Student: The target is an NTPase from Caldanaerobacter subterraneus: MGKVNMITGDINNGKTTKLIEIFEDKNTNEIDGIVSVKVFDERTGEFIGYNLQKLSDNSKVTLCILKEKYHDNFDNFFEFGRFIFSEKAFEFAESVIKELIKEKEVISIIIDEIGELEAQGKGFANAFEMAISSNKEVYIGINPKNIVKIVNKFRITNYTIIPIVKAGK

The starting design is a 69-residue minibinder: SKEEMLALLDEMEDEADRQQFAIDAVIEMVLHSTDEEYIKGLEDLLEKMFDKKDALMAEIDALKEKIAQ

Structure prediction before any mutation:
Amino acid sequence: MGKVNMITGDINNGKTTKLIEIFEDKNTNEIDGIVSVKVFDERTGEFIGYNLQKLSDNSKVTLCILKEKYHDNFDNFFEFGRFIFSEKAFEFAESVIKELIKEKEVISIIIDEIGELEAQGKGFANAFEMAISSNKEVYIGINPKNIVKIVNKFRITNYTIIPIVKAGK
Amino acid sequence: SKEEMLALLDEMEDEADRQQFAIDAVIEMVLHSTDEEYIKGLEDLLEKMFDKKDALMAEIDALKEKIAQ
Repeated sequence: MGKVNMITGDINNGKTTKLIEIFEDKNTNEIDGIVSVKVFDERTGEFIGYNLQKLSDNSKVTLCILKEKYHDNFDNFFEFGRFIFSEKAFEFAESVIKELIKEKEVISIIIDEIGELEAQGKGFANAFEMAISSNKEVYIGINPKNIVKIVNKFRITNYTIIPIVKAGK
Repeated sequence: SKEEMLALLDEMEDEADRQQFAIDAVIEMVLHSTDEEYIKGLEDLLEKMFDKKDALMAEIDALKEKIAQ
């Protein structure tokens, strides 16, 4: 089992930014993964939901849309919290992780984010299980409230908790 | 003043960092224990620590919003 680096923070606490920085700091042939990126309405500036994006080539799919802004966008979907989630996004995530596991140059895999949905065996759970079983290093974004249940569910024995620390201005 | 609000924000964010380090330490204690009664006590403590940090983060967010006006 490869090491799981847990970038911890609350919602909007810079987890995705930190994961992108880690991707940019390493040799891009050696690291790749998926991140959840906020989507805003271009005209109103209002938050709409998230896209799931592959870091190396910026390919992306719609991950989820706020319930009140959803207009029958997805063929297969489910509700969780404030959002309607696309099943296609999780299929995209699994496809990406399967590809990265086979690439010899890839040493590290990024998955943003692992949380309540994955604690229930949904969302990125299958992609995450494949990644940690591959002996590659894994970086995840995770809310501290979910760490104990995620470590226990996936039987993670080799991990490091890395909190987001505010740099001085 | 805006200068006073920025100074307060900086101190609040430092406190948030300290609370997060404490939370992480207790999480590690849970993960390295097999004693169910001890784990339950630690999880009760974590719940309180999460509530305290949530309140601080809400105050930080409100202050950031006020500064942005």

How does it sit?

Tutor: It presents two helices. The first runs from the target's Lys166 and Val165, past Pro163, Ile161 and Tyr159, to a target helix bearing Pro144, Ile147, Val148 and Val151. The second reaches the target's Pro144, Lys145 and Asp10. All structures and outcomes here are computed, not measured, and may be mistaken.

Student: What do Gln20Leu and Glu28Asn do to the binder?

Tutor: Gln20 grazes the target's Pro144 and Pro163, while Glu28 hydrogen-bonds to its Tyr159 and rests on Ile161. Predicted affinity falls sharply, so the start remains the running best. Leu20 settles on Pro163, but the shorter Asn28 loses the hydrogen bond. That loss may contribute, though the two changes aren't separated.

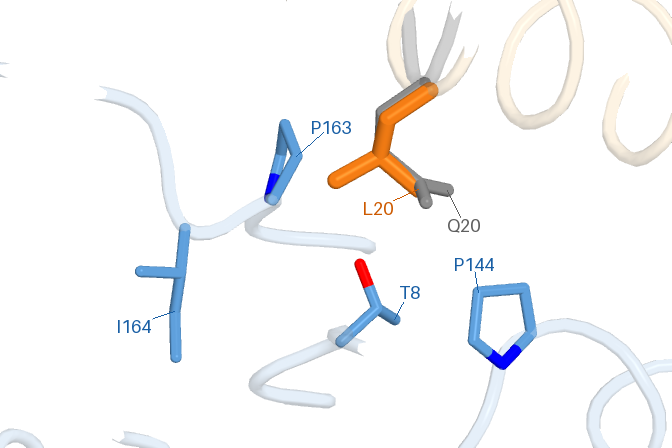
Gln20Leu near target Pro144 and Pro163, with the old side chain gray, the new one orange and target residues blue. These views use one predicted model apiece and draw its polar contacts as dashes; the discussion ignores those that don't recur across predictions.

Student: What about Glu13Ile?

Tutor: Glu13 lies against the target's Lys166. Predicted affinity holds level, and the change isn't kept. Isoleucine lies there too, suggesting that this contact needs no negative charge.

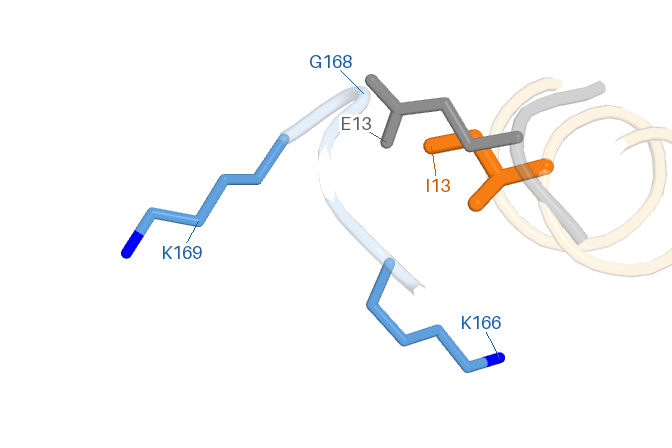
Glu13Ile with target Lys166, Gly168 and Lys169.

Student: And Glu28Pro with Lys53Ser?

Tutor: Glu28 contacts the target's Tyr159 and Ile161, and Lys53 forms a salt bridge with the target's Asp10. This candidate is less likely to bind, by the model. Pro28 only skims Tyr159, and Ser53 has no lasting contact. The lost interactions could be responsible, as could proline's tendency to disrupt helices.

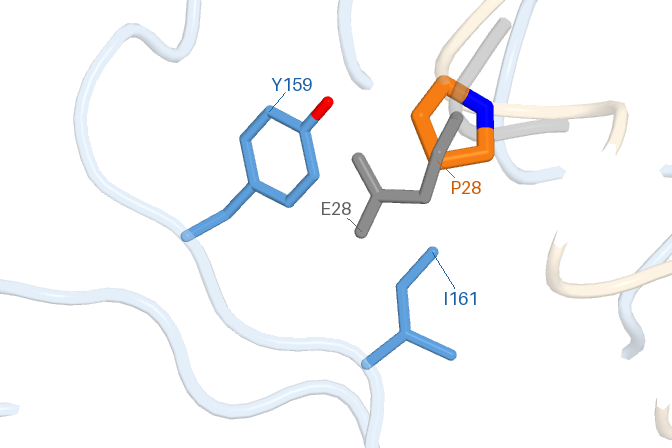
Glu28Pro beside target Tyr159 and Ile161.

Student: How do Ile27Val and Glu43Ala fare?

Tutor: Ile27 sits against the target's Pro144 and Ile147, while Glu43 just brushes Val148. The pair is computed to be strongly unfavorable. No reliable binding arrangement emerges. Shortening Ile27 might loosen the hydrophobic fit, but Glu43Ala could also contribute.

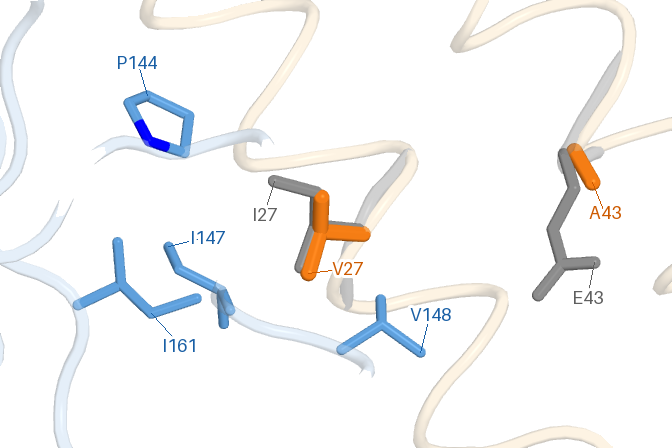
Ile27Val and Glu43Ala laid onto the earlier design's pose, near target Pro144, Ile147 and Val148.

Student: Suppose we combine Asp10Glu and Phe50Leu.

Tutor: The binder's Asp10 pairs with the target's Lys166, and Phe50 covers the target's Pro144 and Lys145. Predicted affinity falls steeply. The binder's placement becomes uncertain. Aromatic rings stack well on proline, so losing one is a plausible cause, though unproven.

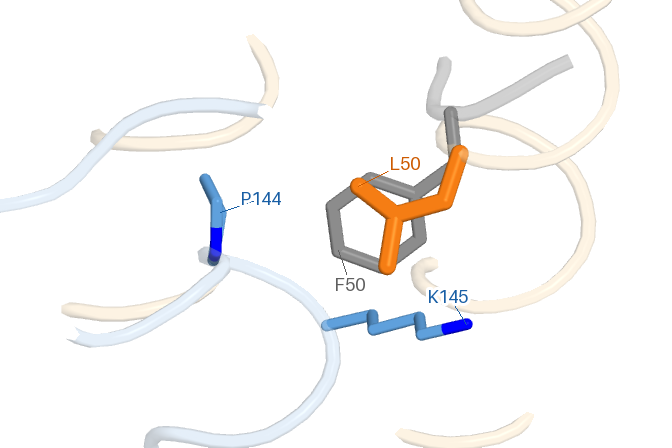
Phe50Leu beside target Pro144 and Lys145.

Student: What happens with Glu13Gln and Val30Leu?

Tutor: Glu13 touches the target's Lys166, and Val30 its Val148. Together the changes are computed to be unfavorable. Both contacts persist, leaving no obvious explanation. Since position 13 tolerates isoleucine, suspicion leans toward the bulkier Leu30.

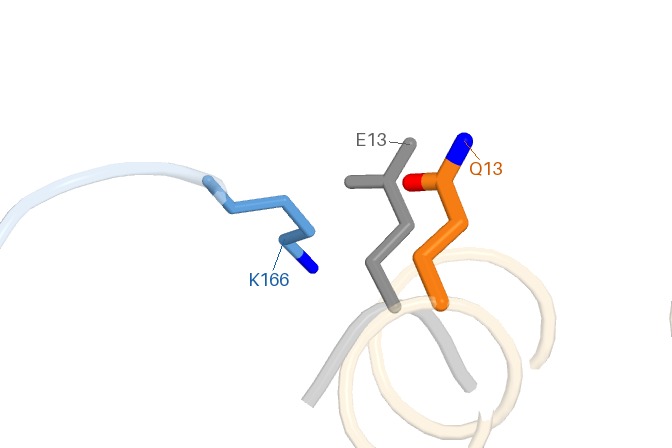
Glu13Gln beside target Lys166.

Student: And Asp24Gly alone?

Tutor: Asp24 rests on the target's Ile161. The change is computed to be roughly neutral and isn't adopted. Glycine gives up that contact, while the binder's Gln20 moves against the target's Pro163. The aspartate appears dispensable.

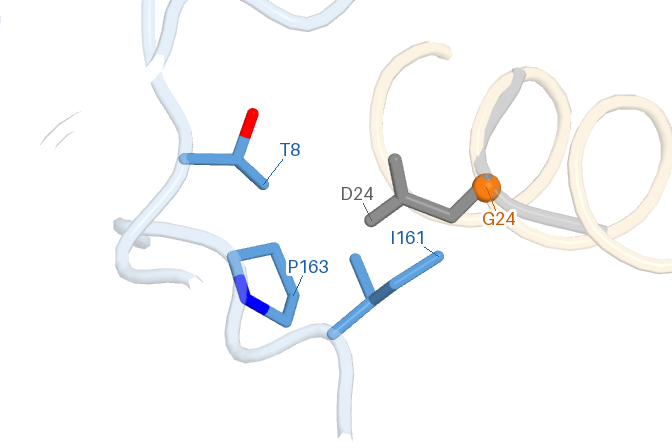
Asp24Gly with target Thr8, Ile161 and Pro163.

Student: What comes of Ala16Ser with Phe21Leu?

Tutor: Ala16 has no regular target contact, while Phe21 lies across the target's Pro163 and Val165. Predicted affinity rises, and this becomes the running best. Ser16 stays clear of the target, and Leu21 only grazes Pro163, so the contacts don't explain the gain. Neither change can be credited alone.

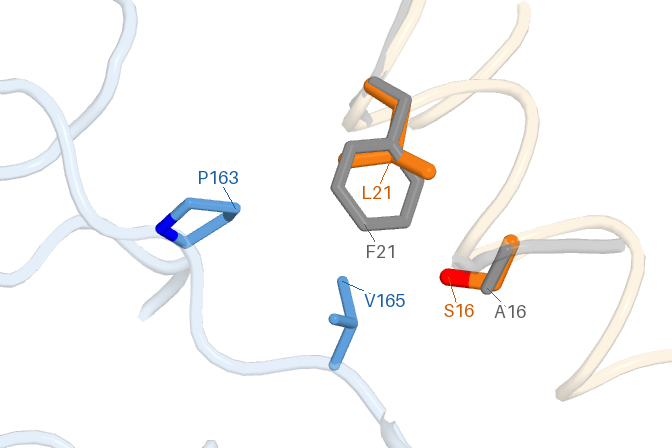
Phe21Leu and Ala16Ser, with target Pro163 and Val165.

Student: From there, what does Leu31Trp do?

Tutor: Leu31 nestles among the target's Val148, Val151 and Tyr159. With tryptophan, the binder is far less likely to bind, by the model. It finds no dependable position, probably because this hydrophobic patch suits leucine's size and shape.

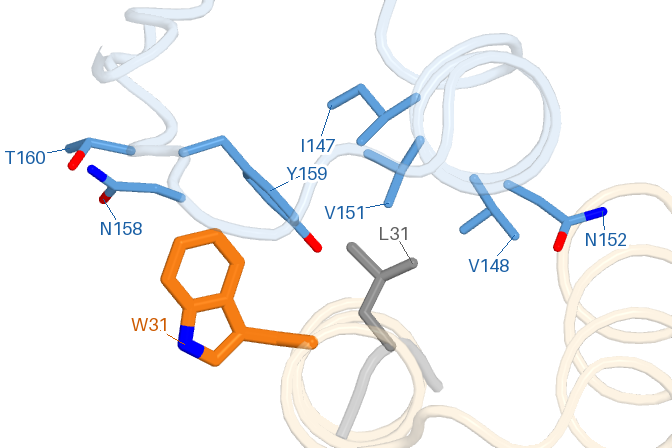
Leu31Trp among target Val148, Val151 and Tyr159.

Student: How about Asp17Leu and Glu28Gln?

Tutor: Asp17 touches the target's Val165 and hydrogen-bonds to the backbone of Lys166. Glu28 meets the target's Tyr159 and Ile161. Predicted affinity falls. Gln28 preserves both contacts, whereas Leu17 merely brushes the target's Ile164. Leucine's side chain cannot hydrogen-bond, which makes position 17 the likelier cause.

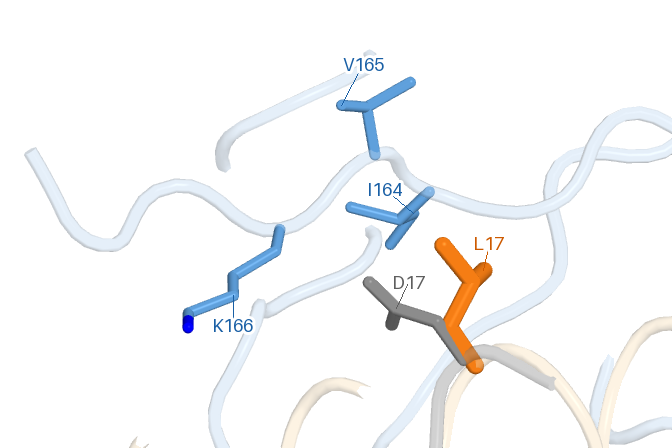
Asp17Leu beside target Ile164, Val165 and Lys166.

Student: And Leu21Ile with Phe50Tyr?

Tutor: Leu21 lightly touches the target's Pro163, and Phe50 covers its Pro144 and Lys145. The combination is computed to be highly unfavorable. The model cannot place it with confidence. Tyrosine's hydroxyl may fit poorly, or isoleucine's branch near the backbone may disturb the first helix.

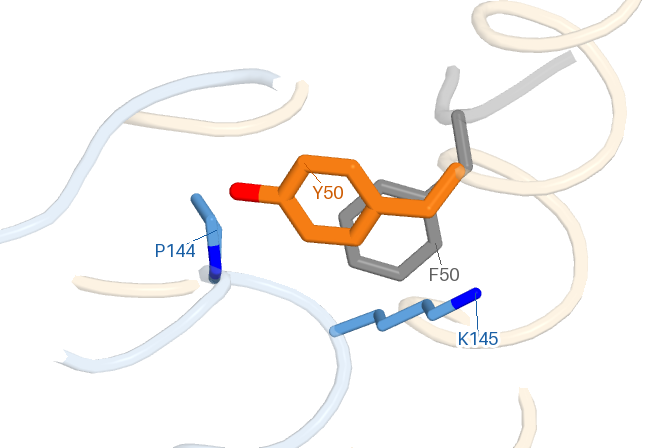
Phe50Tyr beside target Pro144 and Lys145.

Student: What does Asp24Asn change?

Tutor: Asp24 still leans on the target's Ile161. Predicted affinity stays about the same, so the running best stands. Asparagine keeps the contact, again suggesting that the charge adds little.

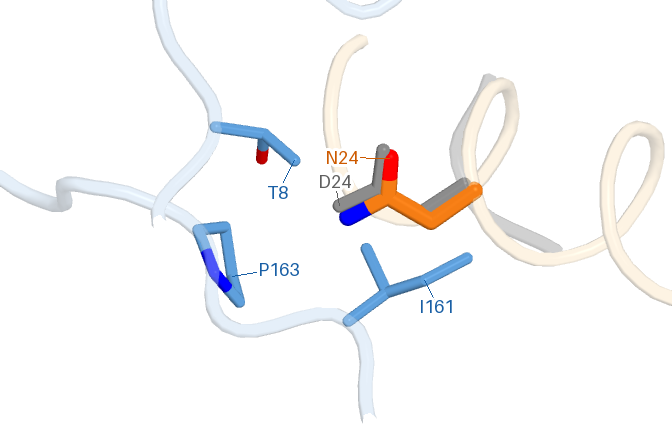
Asp24Asn with target Thr8, Ile161 and Pro163.

Student: What about Gln20Leu by itself?

Tutor: Here Gln20 skims the target's Thr8, Pro144 and Pro163. The change is computed to be favorable and joins the running best. Leu20 presses against Pro163, and the binder's Leu21 now does too. Two leucines probably cover that nonpolar ring better. The earlier loss may therefore reflect Glu28Asn or the different surrounding sequence.

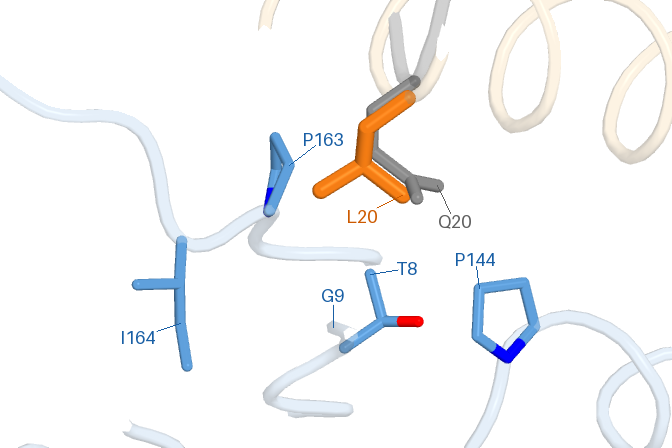
Gln20Leu with target Thr8, Pro144 and Pro163.

Student: And Met57Asn?

Tutor: Met57 is in faint contact with the target's Asp10. The candidate is about as likely to bind, by the model, and isn't kept. Asn57 hydrogen-bonds to that aspartate, but the binder's Asp14 loses its salt bridge to the target's Lys166. The two effects may cancel.

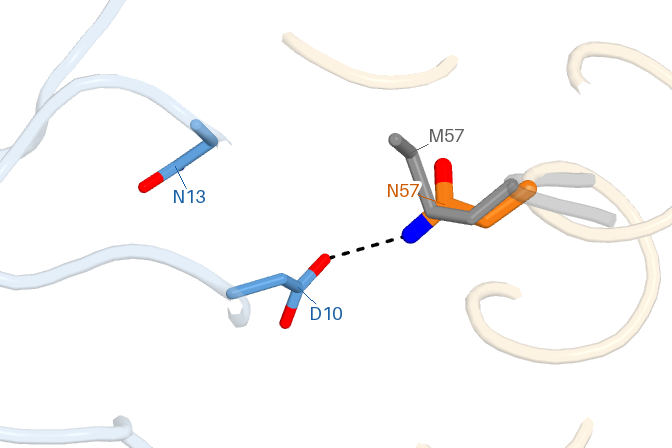
Met57Asn near target Asp10 and Asn13.

Student: What if it is Met57Phe?

Tutor: Replacing that same methionine beside the target's Asp10, predicted affinity falls. Phe57 makes no steady contact, and the binder's Leu21 loses its hold on the target's Pro163. A large nonpolar ring seems ill suited to this polar loop.

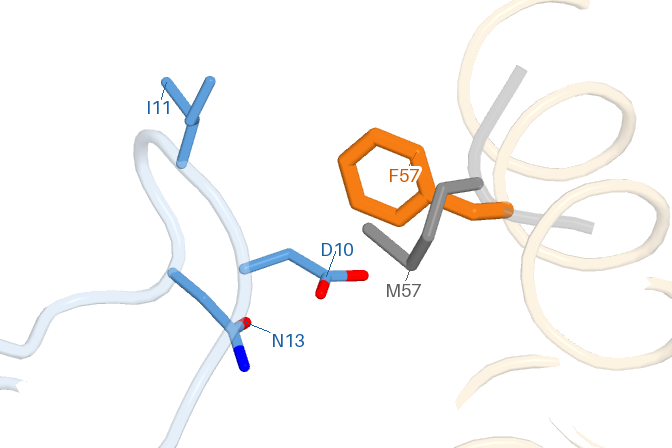
Met57Phe near target Asp10, Ile11 and Asn13.

Student: How does Asp24Ala with Met57His turn out?

Tutor: Asp24 rests on the target's Ile161, and Met57 grazes its Asp10. This candidate is more likely to bind, by the model, and both changes carry forward. Ala24 lightly touches the target's Ile161 and Pro163, His57 brushes Asp10, and the binder's Asp14 loses its bridge to Lys166. Those contacts don't explain the improvement. Alanine may stabilize the helix and histidine may suit the polar loop, but neither is tested alone.

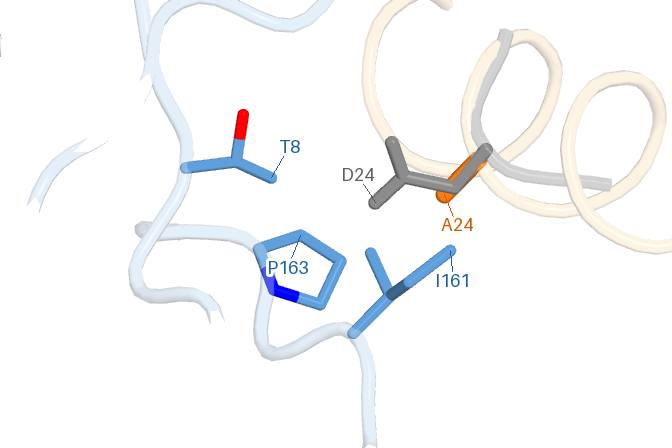
Asp24Ala with target Thr8, Ile161 and Pro163.

Student: And Leu31Ala with Phe50Ser?

Tutor: Leu31 fits against the target's Val148, Val151 and Tyr159, and Phe50 against its Pro144 and Lys145. Predicted affinity falls a long way. No convincing complex results, plausibly because two substantial hydrophobic side chains shrink at once.

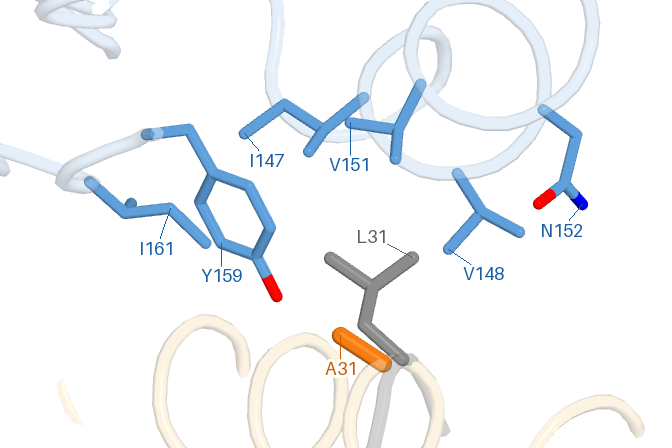
Leu31Ala laid onto the earlier design's pose, near target Val148, Val151 and Tyr159.

Student: What about Glu13Arg with Glu28Asn?

Tutor: In the running best, Glu13 lies against the target's Lys166 and forms a salt bridge with it. Glu28 rests on the target's Ile161, now without the Tyr159 hydrogen bond. Predicted affinity is essentially unchanged, and the pair isn't kept. Arg13 only skims Lys166, and Asn28 skims Tyr159 and Ile161. Neither glutamate seems essential here, so Asn28's earlier poor showing may depend on context.

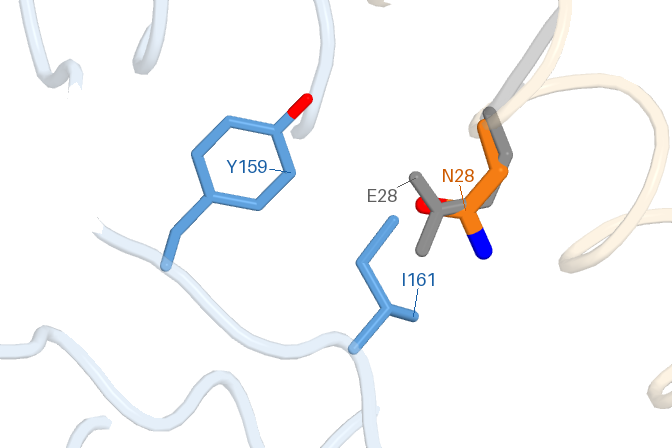
Glu28Asn beside target Tyr159 and Ile161.

Student: Which design is best overall?

Tutor: The one carrying Ala16Ser, Gln20Leu, Phe21Leu, Asp24Ala and Met57His. It is far more likely to bind than the start, by the model, and its interface is confidently predicted.

Its sequence is: SKEEMLALLDEMEDESDRQLLAIAAVIEMVLHSTDEEYIKGLEDLLEKMFDKKDALHAEIDALKEKIAQ

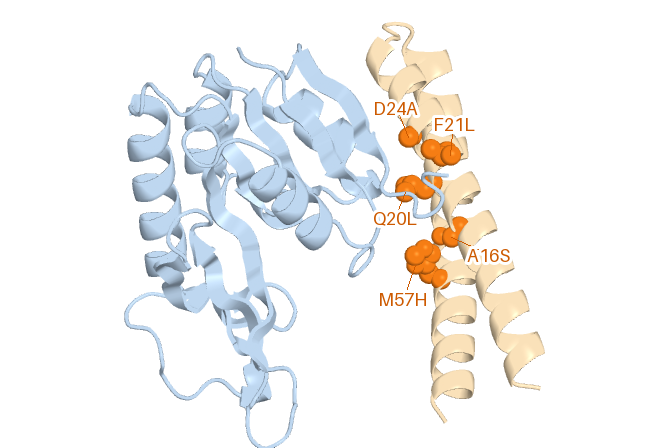
The final complex, with the target pale blue, the binder pale orange and side chains that differ from the start as orange spheres.

Student: So what does this target want from a binder?

Tutor: The predictions favor well-fitted hydrophobic side chains. The binder's Ile27, Val30 and Leu31 cover the target's Pro144, Ile147, Val148, Val151 and Tyr159. Phe50 covers the target's Pro144 and Lys145, while leucines at binder positions 20 and 21 meet its Pro163 and Val165.

Around these, they favor keeping the binder's Asp17 for its hydrogen bond to the target's Lys166 backbone, Lys53 opposite the target's Asp10, and Asp54 opposite its Lys145, though none is tested singly. Binder positions 13 and 24 tolerate variety, and the best design pairs a small alanine at 24 with a polar histidine at 57.

They argue against tryptophan at 31 and phenylalanine at 57. With less certainty, because those changes come in pairs, they also discourage shrinking Ile27 or Leu31, enlarging Val30, putting proline at 28 or replacing Phe50.